Interviewer: The target is the anti-sigma factor antagonist from Mycobacterium grossiae.

Its sequence is: MTVLSVGGDVDLATATTLSEQIRTVLGHRPPILVLDLTDVEFLASAGLQVLVDAYRTAPSTRVAVVAAGPATRRPITMTELHQLLELYPSLDKARAALGGD

The starting minibinder is: SNNEFRDAYLDMVKKGKAKTEEAAKQYFIDQLKVVGQVWGEVNAKKYIRLVKRAKKELGLTEKDLEEIFGDKAEKFMKLLEEAEASGDDDN

In silico complex, binder last:
Amino acid sequence: MTVLSVGGDVDLATATTLSEQIRTVLGHRPPILVLDLTDVEFLASAGLQVLVDAYRTAPSTRVAVVAAGPATRRPITMTELHQLLELYPSLDKARAALGGD
Amino acid sequence: SNNEFRDAYLDMVKKGKAKTEEAAKQYFIDQLKVVGQVWGEVNAKKYIRLVKRAKKELGLTEKDLEEIFGDKAEKFMKLLEEAEASGDDDN
Repeated sequence: MTVLSVGGDVDLATATTLSEQIRTVLGHRPPILVLDLTDVEFLASAGLQVLVDAYRTAPSTRVAVVAAGPATRRPITMTELHQLLELYPSLDKARAALGGD
Repeated sequence: SNNEFRDAYLDMVKKGKAKTEEAAKQYFIDQLKVVGQVWGEVNAKKYIRLVKRAKKELGLTEKDLEEIFGDKAEKFMKLLEEAEASGDDDN
């Protein structure tokens, strides 16, 4: 299980860097990638685009998202992306469900 | 819940996260454009229900819907009109 922790705002200014980080991690072909958004304060539409792209371009990797607060969890659930992305309220819950180390 | 888009919109305005009401509405328009890239192809019925709910809760105009659907507006506007005429999947 590979965990990528994200913080601050995920918006147009920061989304390209996050996409490159995800691409680098996926290049190692992990069976599971967890995007930990716990410290993200605002998830703009550019941030949702990053999540959609990660889901669509990584068919051999399970992509899970950790989101607890309304700034991150609400946009994911409102758009029903949680039905495509495995959504957890905490990293501990994700580790328990996914059997990670 | 039943009014998720409206509640999120009111929260953005109350907390000053958007400079104007139009900017707050545009945030949700942009979200619907993004998720249309997956839902519009994988599950068009789900996408239409999602847009129909947002239209009702946020008062989206025909112009807003054309922006959301983009190049596929002719297809999705027709599907939305059919869903609104049926009434069954709205509530």

Designer: All structures and binding changes here are computed predictions, not lab measurements.

Interviewer: If we make D11→S/V34→Y in the binder, do we lose affinity?

Designer: No, predicted affinity is kept. In helix 1, serine gives up D11's salt bridge to target R74. In helix 2, tyrosine still meets target L48 and Q49 but trades S45 for V52. Gains and losses may cancel, and the starting design remains the current lead.

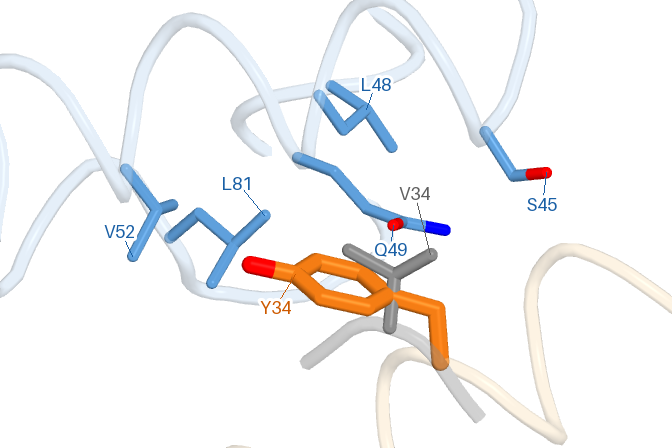
V34→Y beside target S45, L48, Q49 and V52, with the old side chain gray, the new one orange and target residues blue. Here and below, any dashes link polar atoms that lie close in one sampled model; a bond that most other predictions lack is treated as absent in the text.

Interviewer: Would K17→E/Q31→L make the binder better?

Designer: Probably, yes. Loop residue 17, previously without a stable contact, now rests against target F42. In helix 2, leucine keeps glutamine's contact with target L48 and adds T79, plausibly suiting this largely nonpolar patch. Neither swap can be credited alone, and both enter the current lead.

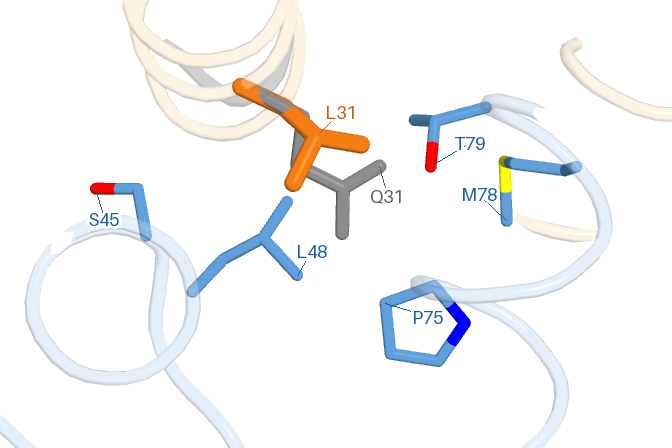
Q31→L among target L48, P75, M78 and T79.

Interviewer: Explain briefly how L31→F/E41→R changes binding.

Designer: It sharply erodes predicted binding. Phenylalanine reaches target A44, S45 and P75 but leaves T79. Further along helix 2, E41's salt bridge with target R56 gives way to two neighboring positive charges. Repulsion, ring bulk or both could be responsible, and neither swap stays.

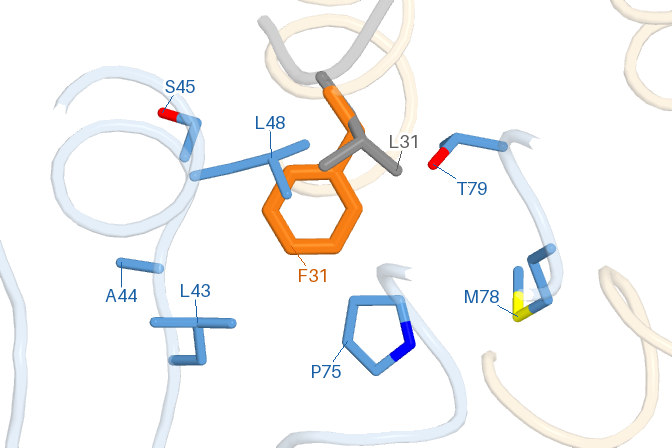
L31→F near target A44, S45, L48, P75 and T79.

Interviewer: Do we lose affinity with D11→F/F28→L?

Designer: Yes, predicted affinity falls. Residue 11 exchanges its salt bridge to target R74 for contact with P70. In helix 2, the smaller L28 still meets target M78, but binder L31 loses target T79, suggesting a disturbed fit. The current lead stands.

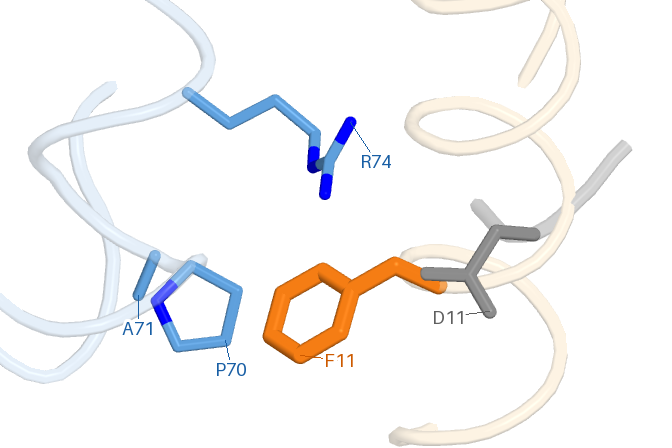
D11→F beside target P70, A71 and R74.

Interviewer: Would F5→V/V34→I improve the binder?

Designer: Probably not; it looks unchanged. In helix 1, valine touches target M78 as phenylalanine does. Isoleucine adds target S45 to residue 34's contacts, while binder V38 and W39 lose target L81. The pair is set aside.

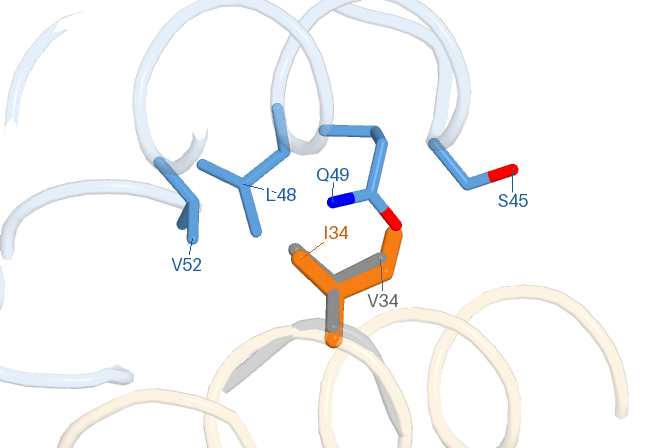
V34→I against target S45, L48, Q49 and V52.

Interviewer: How does V34→I alone change binding?

Designer: It boosts predicted binding. With one more carbon, isoleucine spans target S45 as well as L48, Q49 and V52. Binder Y27 and L31 also gain target S45, and L31 reaches target P75, so the helix seems to sit more snugly. This becomes the current lead, and the comparison suggests that F5→V cancels the benefit in the previous variant.

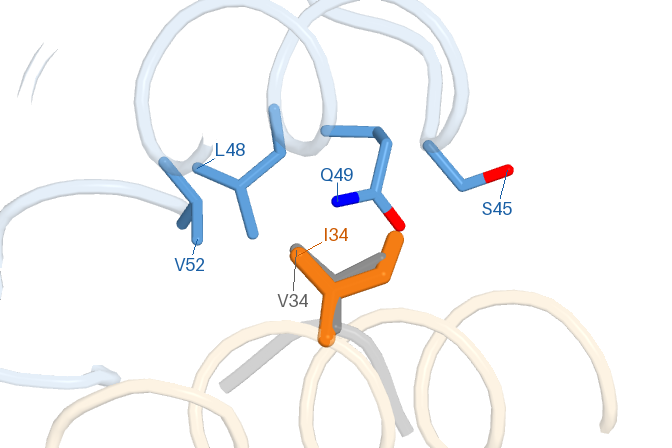
V34→I as a single swap, with target S45, L48, Q49 and V52.

Interviewer: If we make F5→Y/I34→V, does affinity drop?

Designer: Yes, it is expected to. Tyrosine stays against target M78 and adds a hydrogen bond to its backbone. Valine keeps isoleucine's partners, but binder E17 loses target F42 and binder Y27 loses target S45. Undoing the helpful isoleucine may be explanation enough, and we keep the current lead.

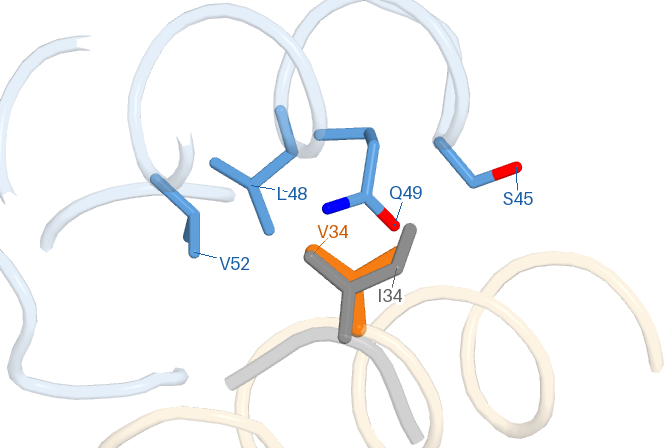
I34→V facing target S45, L48, Q49 and V52.

Interviewer: Would I34→V/K46→N make a better binder?

Designer: Probably not; it looks far worse. Residue 34 loses target S45. In helix 3, K46 has a salt bridge to target E80 and a hydrogen bond to Q83, whereas the shorter asparagine only hydrogen-bonds to E80. The two changes may compound each other, and neither is retained.

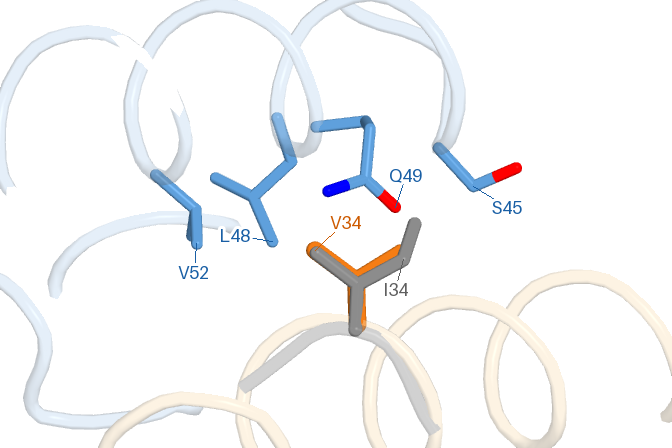
I34→V alongside target S45, L48, Q49 and V52.

Interviewer: What does Y27→D/I34→T do to binding?

Designer: It weakens modelled binding. In helix 2, Y27 lies across target F42, A44 and S45 and hydrogen-bonds to the L43 backbone; aspartate engages only S45. Threonine hydrogen-bonds to target Q49 but lets go of S45 and L48. The new polar bonds apparently cannot replace the lost packing, so the pair is dropped.

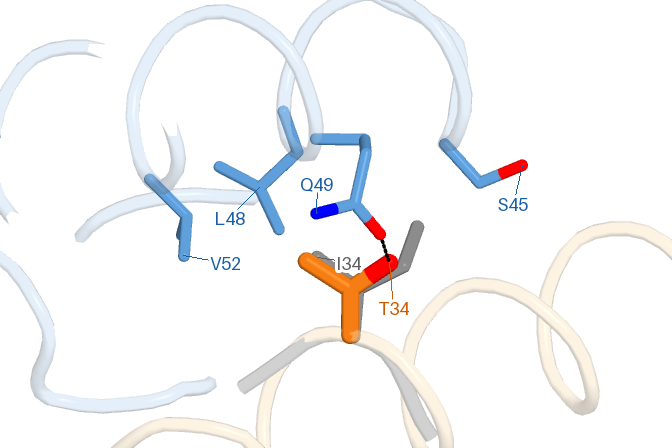
I34→T near target S45, L48, Q49 and V52.

Interviewer: Does Y27→H cost us affinity?

Designer: Yes, predicted affinity falls steeply. Histidine retains only target A44, losing F42, S45 and the L43 backbone bond. Its smaller ring probably cannot match the reach of tyrosine's ring and hydroxyl. Y27 stays.

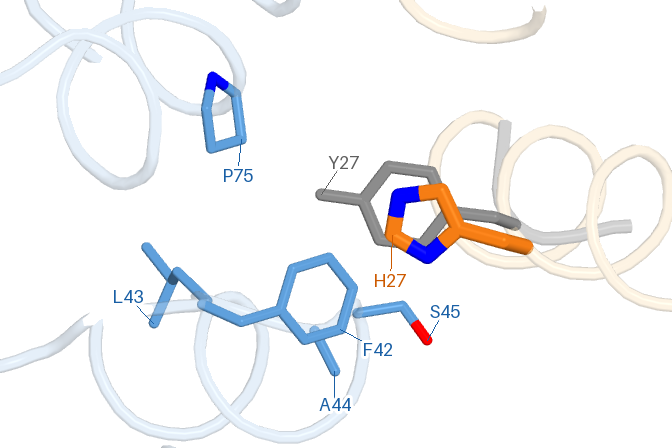
Y27→H beside target F42, L43, A44 and S45.

Interviewer: Would Q37→Y be an improvement?

Designer: Probably not; it looks worse. This helix 2 glutamine hydrogen-bonds to target Q49. Tyrosine instead lies against Q49, V52 and R56, with hydrogen bonds to D53 and R56. However, binder I34 loses target V52 and binder V38 loses target R56, so the ring may crowd out its neighbors. We keep Q37.

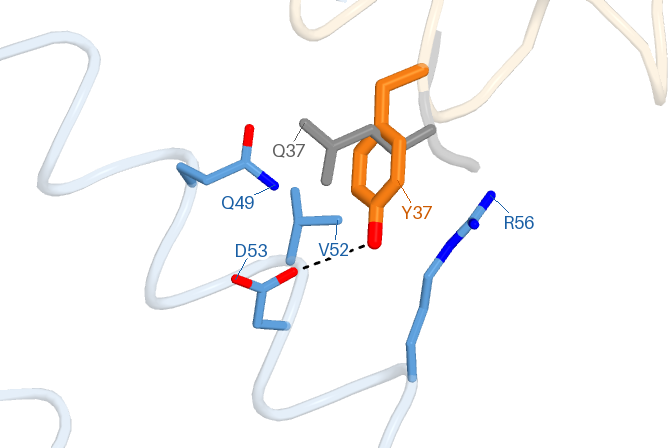
Q37→Y among target Q49, V52, D53 and R56.

Interviewer: Explain how E17→R/E41→P affects binding.

Designer: It erodes predicted binding. Arginine keeps target F42 and adds a salt bridge to D9, while binder residue 41 has no lasting contact in either the current lead or this variant. Proline may distort helix 2, where L31 and I34 both shed contacts, though its effect is not isolated. Neither swap carries forward.

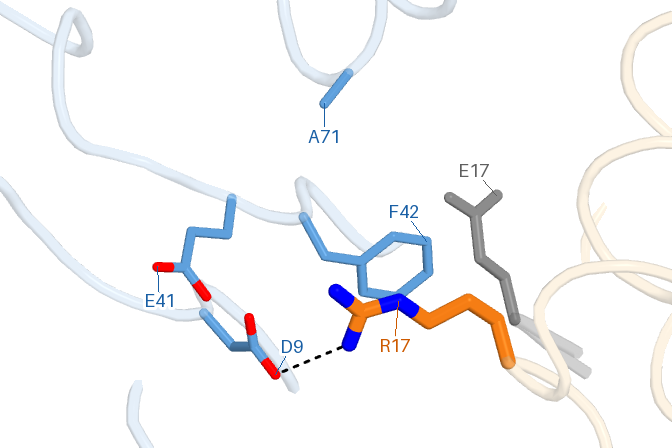
E17→R near target D9, F42 and A71.

Interviewer: If we make K46→H/L50→T, do we lose affinity?

Designer: Yes, computed affinity falls. Histidine hydrogen-bonds to target E80 but lacks lysine's salt bridge and its bond to Q83. Also in helix 3, L50 rests on target T79 and E80, whereas threonine only grazes M78 and E80. Lost nonpolar bulk may matter here, and the current lead holds.

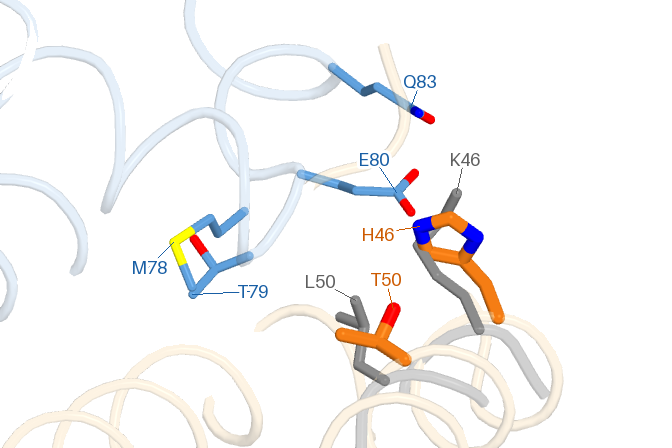
K46→H/L50→T opposite target M78, T79, E80 and Q83.

Interviewer: Would Y9→M/V42→L make the binder better?

Designer: Probably, yes. Residue 9 in helix 1 has no stable target contact either way. In helix 2, V42 has none either, but the longer leucine reaches target Y55 and L84. Binder E17 also gains a salt bridge to target R74, and binder Q37 a hydrogen bond to target R56. Wider hydrophobic coverage is a plausible reason, though M9 could help indirectly. Both join the current lead.

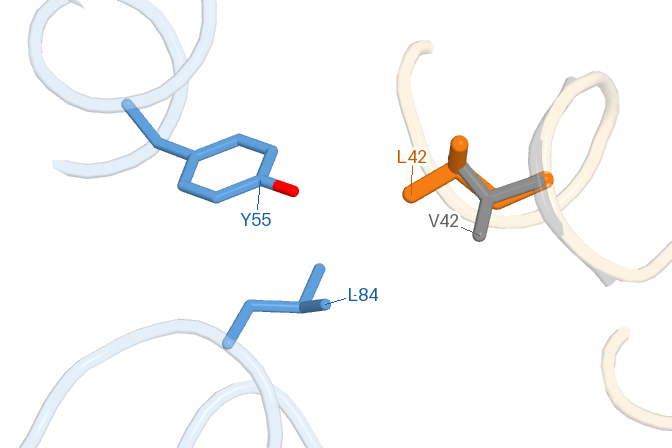
V42→L beside target Y55 and L84.

Interviewer: Briefly, how does F5→L/E17→Q change binding?

Designer: It leaves predicted binding about as is. Leucine keeps target M78, and glutamine keeps target F42. Both salt bridges to target R74, from binder residues 11 and 17, disappear, suggesting they are dispensable in this setting. The current lead is unchanged.

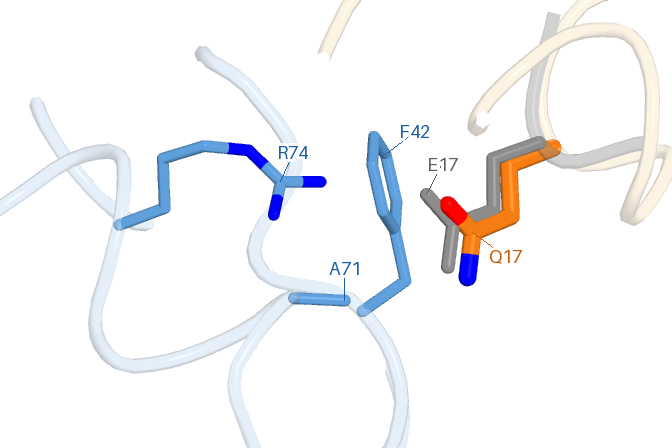
E17→Q near target F42, A71 and R74.

Interviewer: Do we give up affinity with K46→L/L50→M?

Designer: No, modelled affinity holds. Leucine touches target E80 without lysine's salt bridge or its bond to Q83, while methionine keeps target T79 and adds E80. Packing can apparently stand in for those polar links, so lost charge alone is unlikely to explain the earlier results at position 46. With no clear gain, the pair is left out.

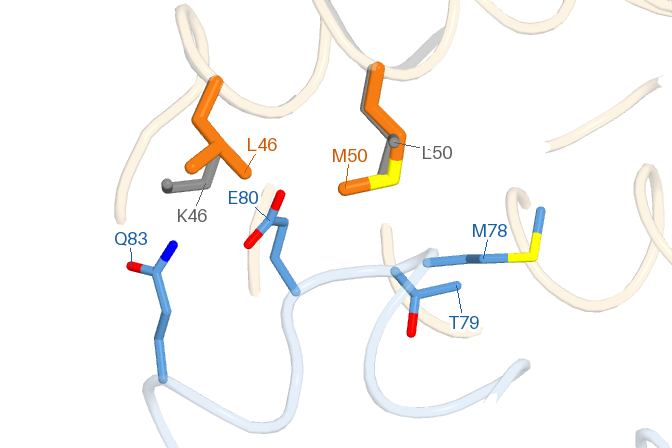
K46→L/L50→M facing target M78, T79, E80 and Q83.

Interviewer: Would D30→Q help?

Designer: Probably not; it looks much the same. Either side chain at this helix 2 position merely brushes target S45, so its charge seems unimportant. Binder Q37 loses its hydrogen bond to target R56 without evident cost. D30 stays.

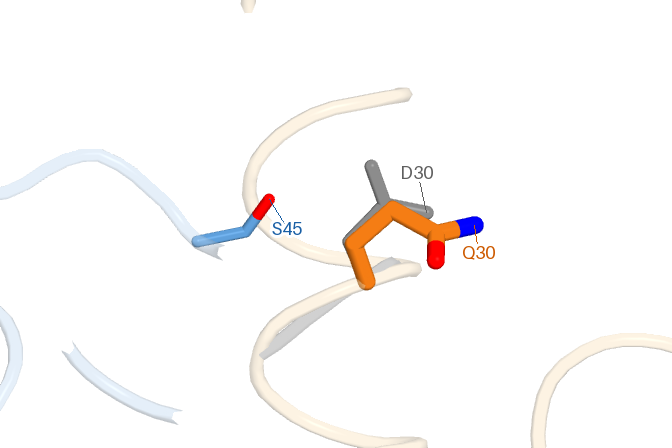
D30→Q next to target S45.

Interviewer: Which design comes out best overall?

Designer: The one carrying Y9→M/K17→E/Q31→L/V34→I/V42→L. It is predicted to bind far better than the start, with a confidently modelled interface.

Its sequence is: SNNEFRDAMLDMVKKGEAKTEEAAKQYFIDLLKIVGQVWGELNAKKYIRLVKRAKKELGLTEKDLEEIFGDKAEKFMKLLEEAEASGDDDN

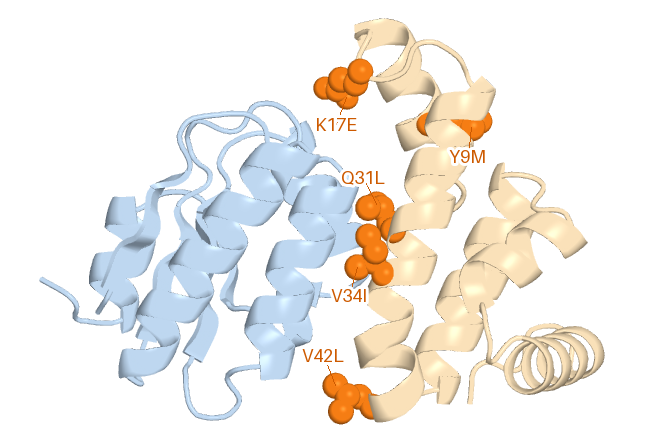
The final complex, with the target pale blue, the binder pale orange and side chains that differ from the start as orange spheres.

Interviewer: What does this target want from a binder?

Designer: The predictions favor aliphatic side chains along helix 2: leucine at 31 against target L48, P75 and T79, isoleucine at 34 across target S45, L48, Q49 and V52, and leucine at 42 on target Y55 and L84. Of these, only isoleucine's benefit is isolated. They strongly prefer tyrosine to histidine at 27, where it reaches target F42 and the L43 backbone, and they prefer glutamine to tyrosine at 37.

Around that core, binder F5 and F28 cover target M78, while binder V35, V38 and W39, never varied, together meet target T79, L81 and L84. In helix 3, positions 46 and 50 seem to need side chains with substantial hydrocarbon length, charged or not at 46.

The predictions discourage shrinking 27 or 34, or trading their packing for hydrogen bonds. Paired swaps also warn, less directly, against phenylalanine at 31 and against arginine or proline at binder position 41.